The starting design, a 90-residue minibinder, rested against an Rrf2 family transcriptional regulator from Planctomycetota mainly through its fourth and fifth helices. All structures and effects on binding described here are a model's predictions, not measurements.

Target sequence: MSILLSRSCEYAIQSILYIASMGNDTPVQQREISKTLNIPSPFLGKILQSLVHSKILVSQKGKSGGFLLVKPAKEIYLYEIMKIVEGDNFLEGCFLGFPGCNDDAPCPLHNHWKKAKENILELLKKSNLEELSKGLESKIREIAKLCNISGEK

Starting design: GKAEKEFLKAVEKLRKSKPKVMWKDAAKLVKSLTKFSRKEAEKLMKKYAKYFSRKILNNIRKQAFRKMLLDPENRGVHLAVYDVVLEALQ

Folding the sequences together gives this model.
């Protein structure tokens, strides 16, 4: 469960990292993503089509078809996915919800929130899908390793 | 035994596999290894990994990775396969 991301954005990022981890020569079917990540299929379908419309994914038809990245994973950044799913106003606005909060008329948290937003955006802009998908594989491997310490198959 | 014969059959099929079916053949190989203990699967995979191309090894790695998520009952076997293949790819 993500602290910062909507359920849609969480699923979008998980799905696109899974697609990236399979490589750009192996189309990934919606059914596989839904089963692997435990995402409701109709909800996932809307997310994947949004990413196709925004030209992050391409959909190939046919029995051997599925979804692929439009360009190499190292050229796609997490910030791009966030903007598509959360919209252009992601992290905009006052942390306390006041209207008209700006540099000239700040609320008590405005300057601190501004700095926090800059750090969050920097993280998202530096994080490409190739690095993140390799990290996901490594994390899943470590989780699997911890589960086997109990002596299971 | 029967399980070993099925594994060896999957090895030979995957070695001769064309790109279009390589993903499917890698899945069959990974599945055949789930009939063994983790230690046995590790030994078998180490023995035969040297006969696979890098493209085949990458297909096996990705199949083992996804099976860690899809087939948690056999997670230990999938982890062992993943680790052996990762070492062979370096």

On helix 4, the binder's Phe65, Met68 and Leu69 gathered around the target's Ile140, while Lys62 and Phe65 lay against the target's Met22. On helix 5, Arg75 and Leu79 covered the target's Ala144, and Tyr82 hydrogen-bonded to its Glu137. Salt bridges joined the binder's Arg61, Arg66 and Asp83 to the target's Glu137, Glu32 and Arg141, respectively.

## Step 1: binder positions 65 and 77

With threonine in place of Phe65 and histidine in place of Val77, predicted binding was about the same. The smaller threonine kept the target's Glu137 and Ile140 but no longer reached Met22, and position 77 made no lasting contact either way. The binder's Leu69 lost the target's Thr36, while its Trp23 gained a possibly compensating hydrogen bond to Glu32. Neither mutation was kept.

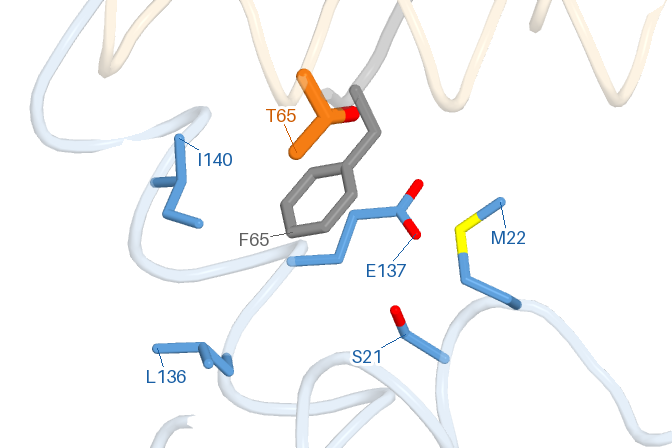
Threonine (orange) in place of the binder's Phe65 (gray), with target residues including Met22, Glu137 and Ile140 in blue. These views use one predicted model apiece and draw its polar contacts as dashes; only those that persist from model to model count as bonds in the text.

## Step 2: binder positions 66 and 83

Methionine in place of Arg66 and tyrosine in place of Asp83 pushed predicted binding downward. The variant could not be placed reliably on the target. Both mutations removed a charge, so the salt bridges to the target's Glu32 and Arg141 were presumably lost together. The pair was discarded.

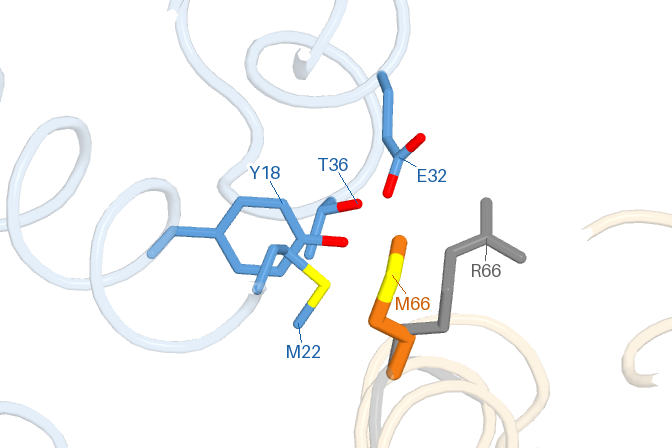
Methionine in place of Arg66, overlaid on the earlier pose beside the target's Tyr18, Met22, Glu32 and Thr36.

## Step 3: binder positions 75 and 76

Given glutamate in place of Arg75 and asparagine in place of Gly76, the binder was predicted to hold more loosely. No dependable pose emerged. Arg75 had lain against the target's Ala144 and Cys147, and Gly76 had grazed Asn148 and Lys153. Either the new negative charge or the added bulk at the glycine may have interfered, and both mutations were dropped.

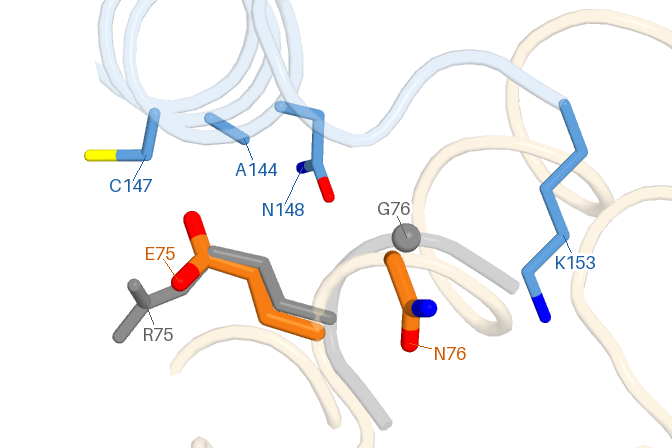
Glutamate in place of Arg75 and asparagine in place of Gly76, near the target's Ala144, Cys147, Asn148 and Lys153.

## Step 4: binder position 83

The variant with isoleucine in place of Asp83 was expected to bind less strongly than the working design. Its position on the target became uncertain. A hydrocarbon side chain cannot pair with the target's Arg141, so this single mutation suggested that the salt bridge mattered. Aspartate stayed.

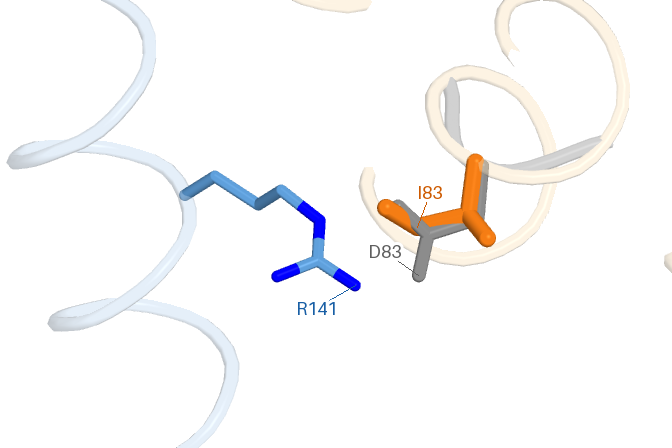
Isoleucine in place of Asp83, overlaid on the earlier pose beside the target's Arg141.

## Step 5: binder position 61

With lysine in place of Arg61, modelled binding was worse. The charge was preserved, yet the complex lost its well-defined arrangement. The salt bridge to the target's Glu137 may have required arginine's longer reach and flat guanidinium group, which can engage both carboxylate oxygens. Arginine was retained.

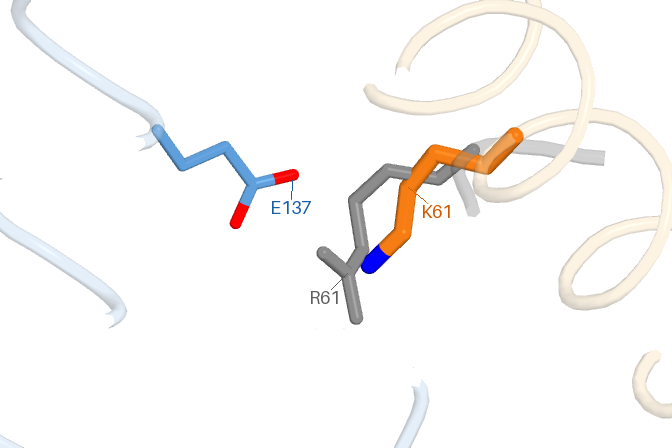
Lysine in place of Arg61, near the target's Glu137.

## Step 6: binder position 79

Phenylalanine in place of Leu79 lowered predicted binding. Leucine had fitted against the target's Ala144 and Lys145, whereas the variant found no convincing pose. A larger, rigid ring probably could not be accommodated so close to the target's helix, and the mutation was set aside.

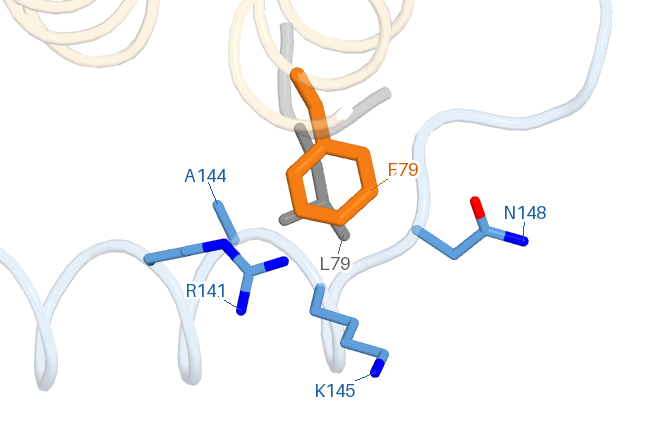
Phenylalanine in place of Leu79, near the target's Arg141, Ala144, Lys145 and Asn148.

## Step 7: binder position 74

Carrying glutamine in place of Asn74, the binder was predicted to bind much as before. This loop residue had only brushed the target's Lys153, and the longer amide made no persistent contact, so little seemed to depend on that touch. The working design remained the starting sequence.

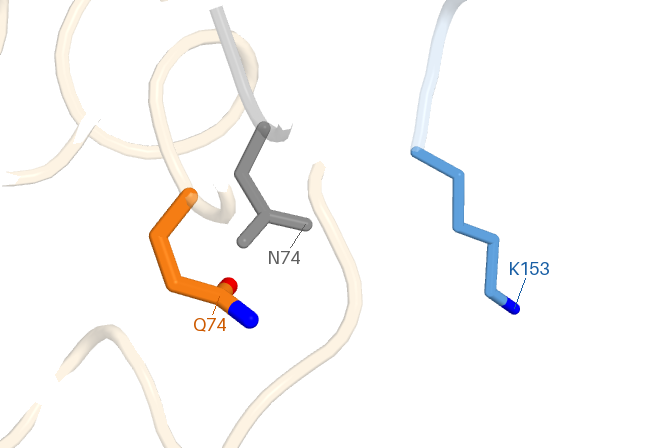
Glutamine in place of Asn74, near the target's Lys153.

## Step 8: binder positions 38 and 75

The variant with lysine in place of Arg38 and glutamine in place of Arg75 was computed to bind more strongly than the working design. Gln75 kept the target's Ala144, gave up Cys147 and hydrogen-bonded to Asn148, as did the backbone of the binder's Gly76. On helix 3, Lys38 lightly touched the target's Gly151 and Glu152 as well as Asn148. A neutral amide plausibly suited Asn148, although the two mutations were not tested separately. Both were carried forward.

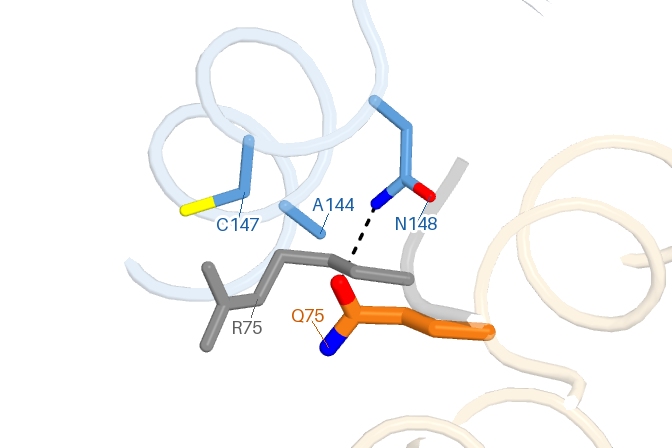
Glutamine in place of Arg75, near the target's Ala144, Cys147 and Asn148.

## Step 9: binder position 65

With lysine in place of Phe65, predicted binding was worse. The variant had no trustworthy pose. Since uncharged threonine had been tolerated in step 1, the likely difficulty was a charge placed against the target's nonpolar Met22 and Ile140, even with Glu137 nearby. Phenylalanine remained.

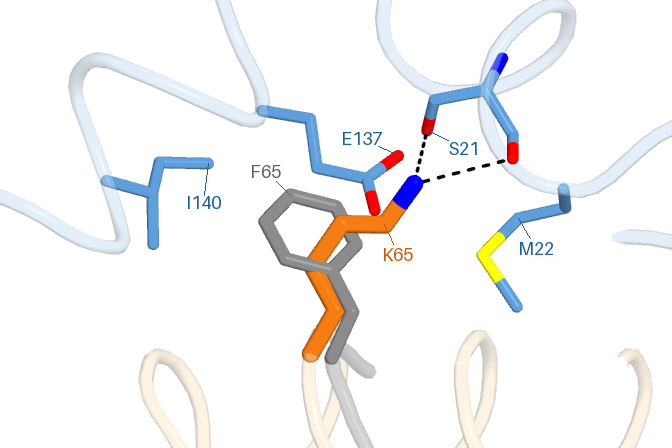
Lysine in place of Phe65, near the target's Ser21, Met22, Glu137 and Ile140.

## Step 10: binder positions 74 and 82

Aspartate in place of Asn74 and arginine in place of Tyr82 drove predicted binding sharply downward. No reliable complex was obtained. Tyr82 had hydrogen-bonded to the target's Glu137 and rested against Arg141, which an arginine might repel. That made position 82 the likelier cause, though a new charge at the peripheral position 74 could have contributed. Both were rejected.

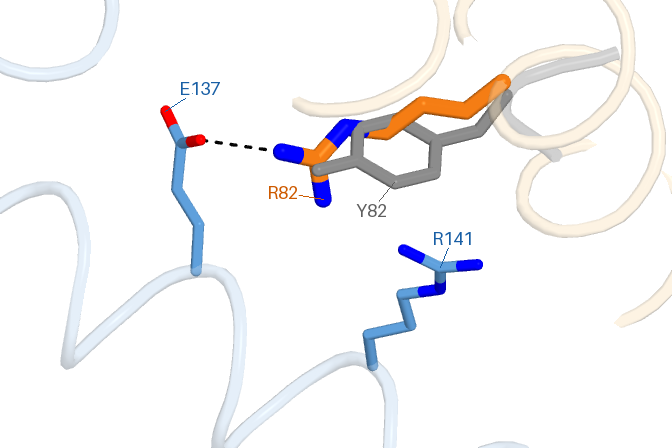
Arginine in place of Tyr82, near the target's Glu137 and Arg141.

## Step 11: binder position 62

Once it had asparagine in place of Lys62, the binder was predicted to hold far more tightly. In the working design, the lysine had leaned on the target's Met22 and formed a salt bridge with Asp25. Asparagine gave up the bridge, stayed against Met22 and hydrogen-bonded to its backbone, while the binder's Phe65 gained contact with the target's Ser21. A short amide fastened to the main chain may have seated helix 4 better than a flexible lysine could. The mutation joined the working design.

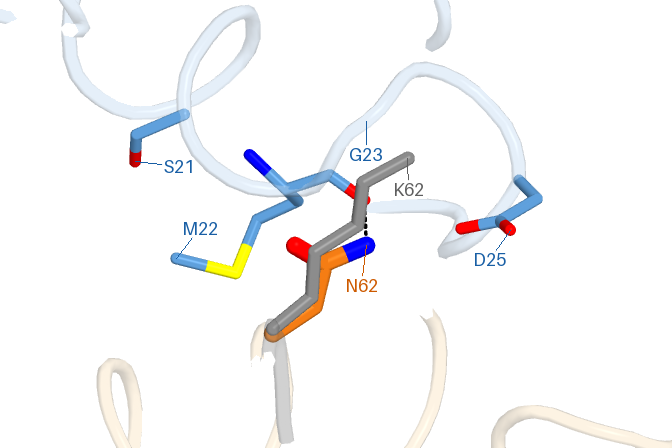
Asparagine in place of Lys62, near the target's Ser21, Met22, Gly23 and Asp25.

## Step 12: binder positions 63 and 66

The variant with serine in place of Gln63 and isoleucine in place of Arg66 was expected to bind far less strongly than the working design. It could not be positioned with confidence. Serine may have been too short to keep glutamine's hydrogen bond to the target's Thr26, and isoleucine could not replace the salt bridge to Glu32. Neither was adopted.

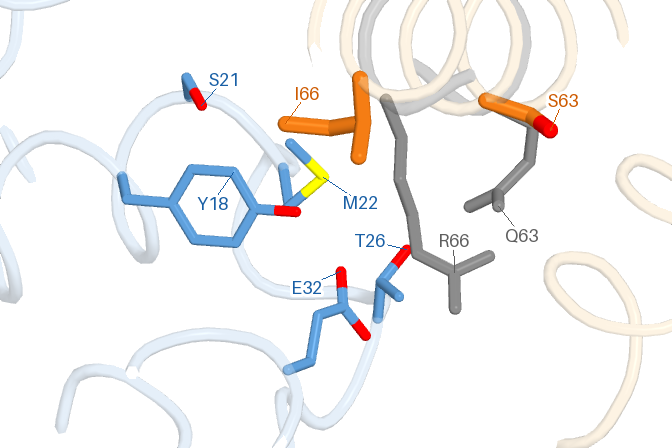
Serine in place of Gln63 and isoleucine in place of Arg66, overlaid on the earlier pose near the target's Met22, Thr26 and Glu32.

## Step 13: binder position 34

With glutamine in place of Thr34, modelled binding was better. This helix 2 residue kept the same backbone hydrogen bond to the target's Lys153. The gains came at the binder's Lys38, which now hydrogen-bonded to the backbone of the target's Gly151 and Glu152 and lay against Lys153. Glutamine favors helices more than threonine does and may have acted indirectly, by settling this region. It was kept.

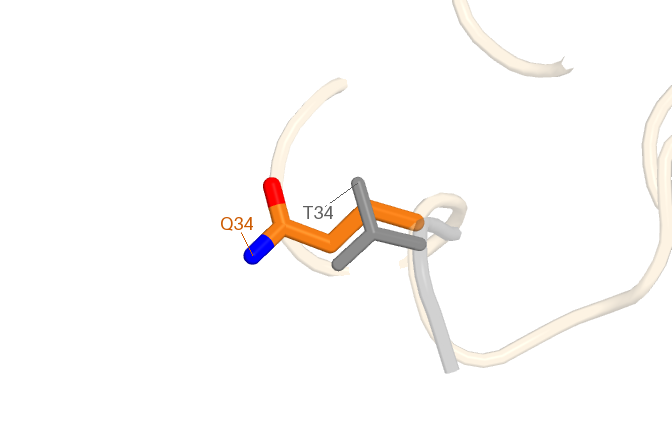
Glutamine in place of Thr34, with no target residue close enough to be drawn.

## Step 14: binder positions 27 and 67

Methionine in place of Ala27 and phenylalanine in place of Lys67 raised predicted binding. Neither position touched the target consistently, before or after. The binder's Phe36 gained a backbone hydrogen bond to the target's Lys153, and Arg66 lost its packing against Glu32 but kept the salt bridge. These contacts did not clearly explain the gain. Both mutations were carried forward.

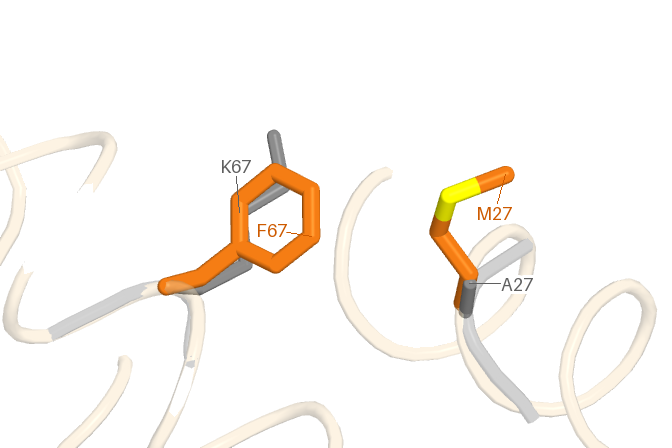
Methionine in place of Ala27 and phenylalanine in place of Lys67, with no target residue near enough to be drawn.

## Step 15: binder positions 37 and 65

Given threonine in place of Ser37 and isoleucine in place of Phe65, the binder was predicted to hold more loosely. Thr37 made fuller contact with the target's Glu152, the binder's Met68 met the target's Ile140, and its Asn74 hydrogen-bonded to Lys153. Ile65, however, kept Glu137 and Ile140 while losing Ser21 and Met22. That shorter reach may have been costly, but threonine had lost Met22 without evident penalty in step 1, so the cause remained uncertain. The pair was dropped.

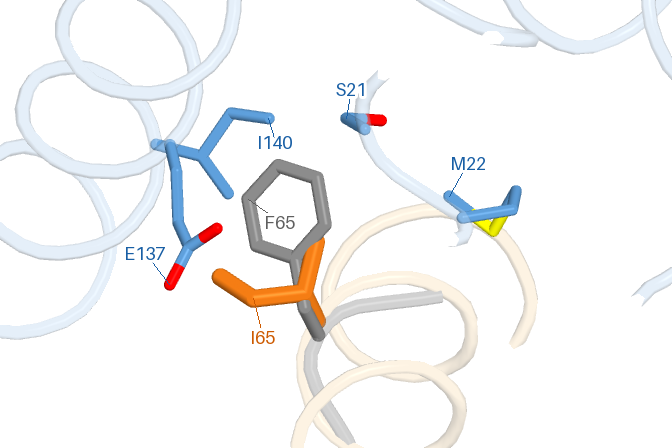
Isoleucine in place of Phe65, near the target's Ser21, Met22, Glu137 and Ile140.

## Step 16: binder positions 36 and 66

The variant with serine in place of Phe36 and isoleucine in place of Arg66 was computed to bind far less strongly than the working design. Its pose was unresolved. Phe36 had bonded to the target's Lys153 through its backbone, which serine could also do, though the ring may have supported the loop. Losing the salt bridge to the target's Glu32 was the more direct explanation, but Arg66 was never mutated alone. Neither mutation was retained.

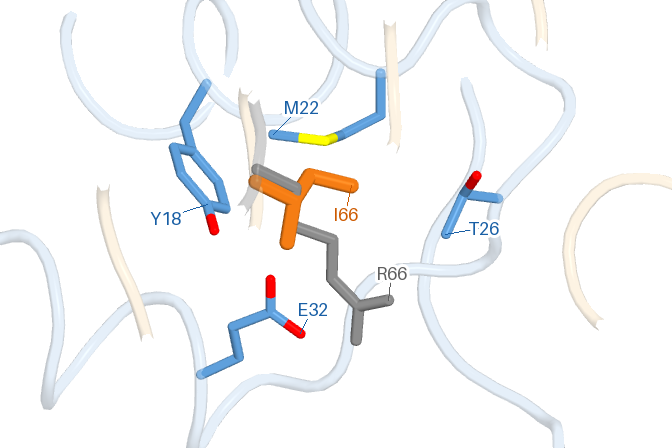
Isoleucine in place of Arg66, overlaid on the earlier pose near the target's Tyr18, Met22, Thr26 and Glu32.

## The resulting design

The best design overall came from step 14 and carried Met27, Gln34, Lys38, Asn62, Phe67 and Gln75. Its interface was modelled with confidence, and its predicted binding was far better than that of the starting design.

Final design: GKAEKEFLKAVEKLRKSKPKVMWKDAMKLVKSLQKFSKKEAEKLMKKYAKYFSRKILNNIRNQAFRFMLLDPENQGVHLAVYDVVLEALQ

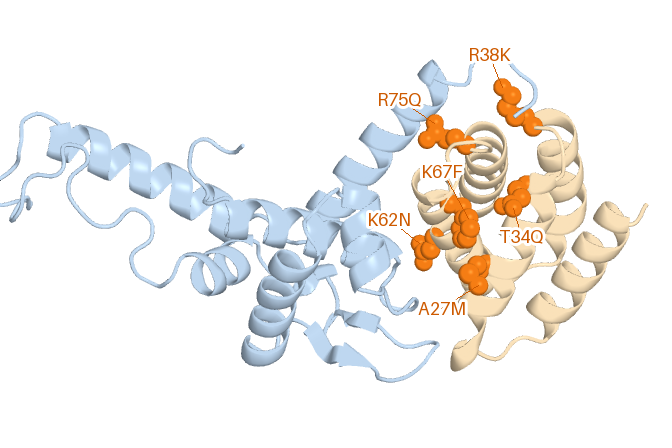
The whole final complex, with the target pale blue, the binder pale orange and the side chains that differ from the start as orange spheres.

The predictions favored a nonpolar center, with the binder's Phe65 spanning the target's Met22 and Ile140, Leu69 beside it, and Leu79 against Ala144. Around this they favored matched polar partners: Arg61 and Tyr82 for the target's Glu137, Asp83 for Arg141 and, on evidence from paired mutations, Arg66 for Glu32. Neutral amides suited the edges, most clearly Asn62 at the backbone of the target's Met22, and probably Gln63 at Thr26 and Gln75 at Asn148. The binder's Gln34, Phe36, Lys38 and Gly76 held the target's C-terminal tail, largely through hydrogen bonds involving the backbone. The predictions argued against a positive charge at binder position 65, an aromatic ring at 79, lysine at 61, and nonpolar replacements for the salt-bridging residues at 66 and 83.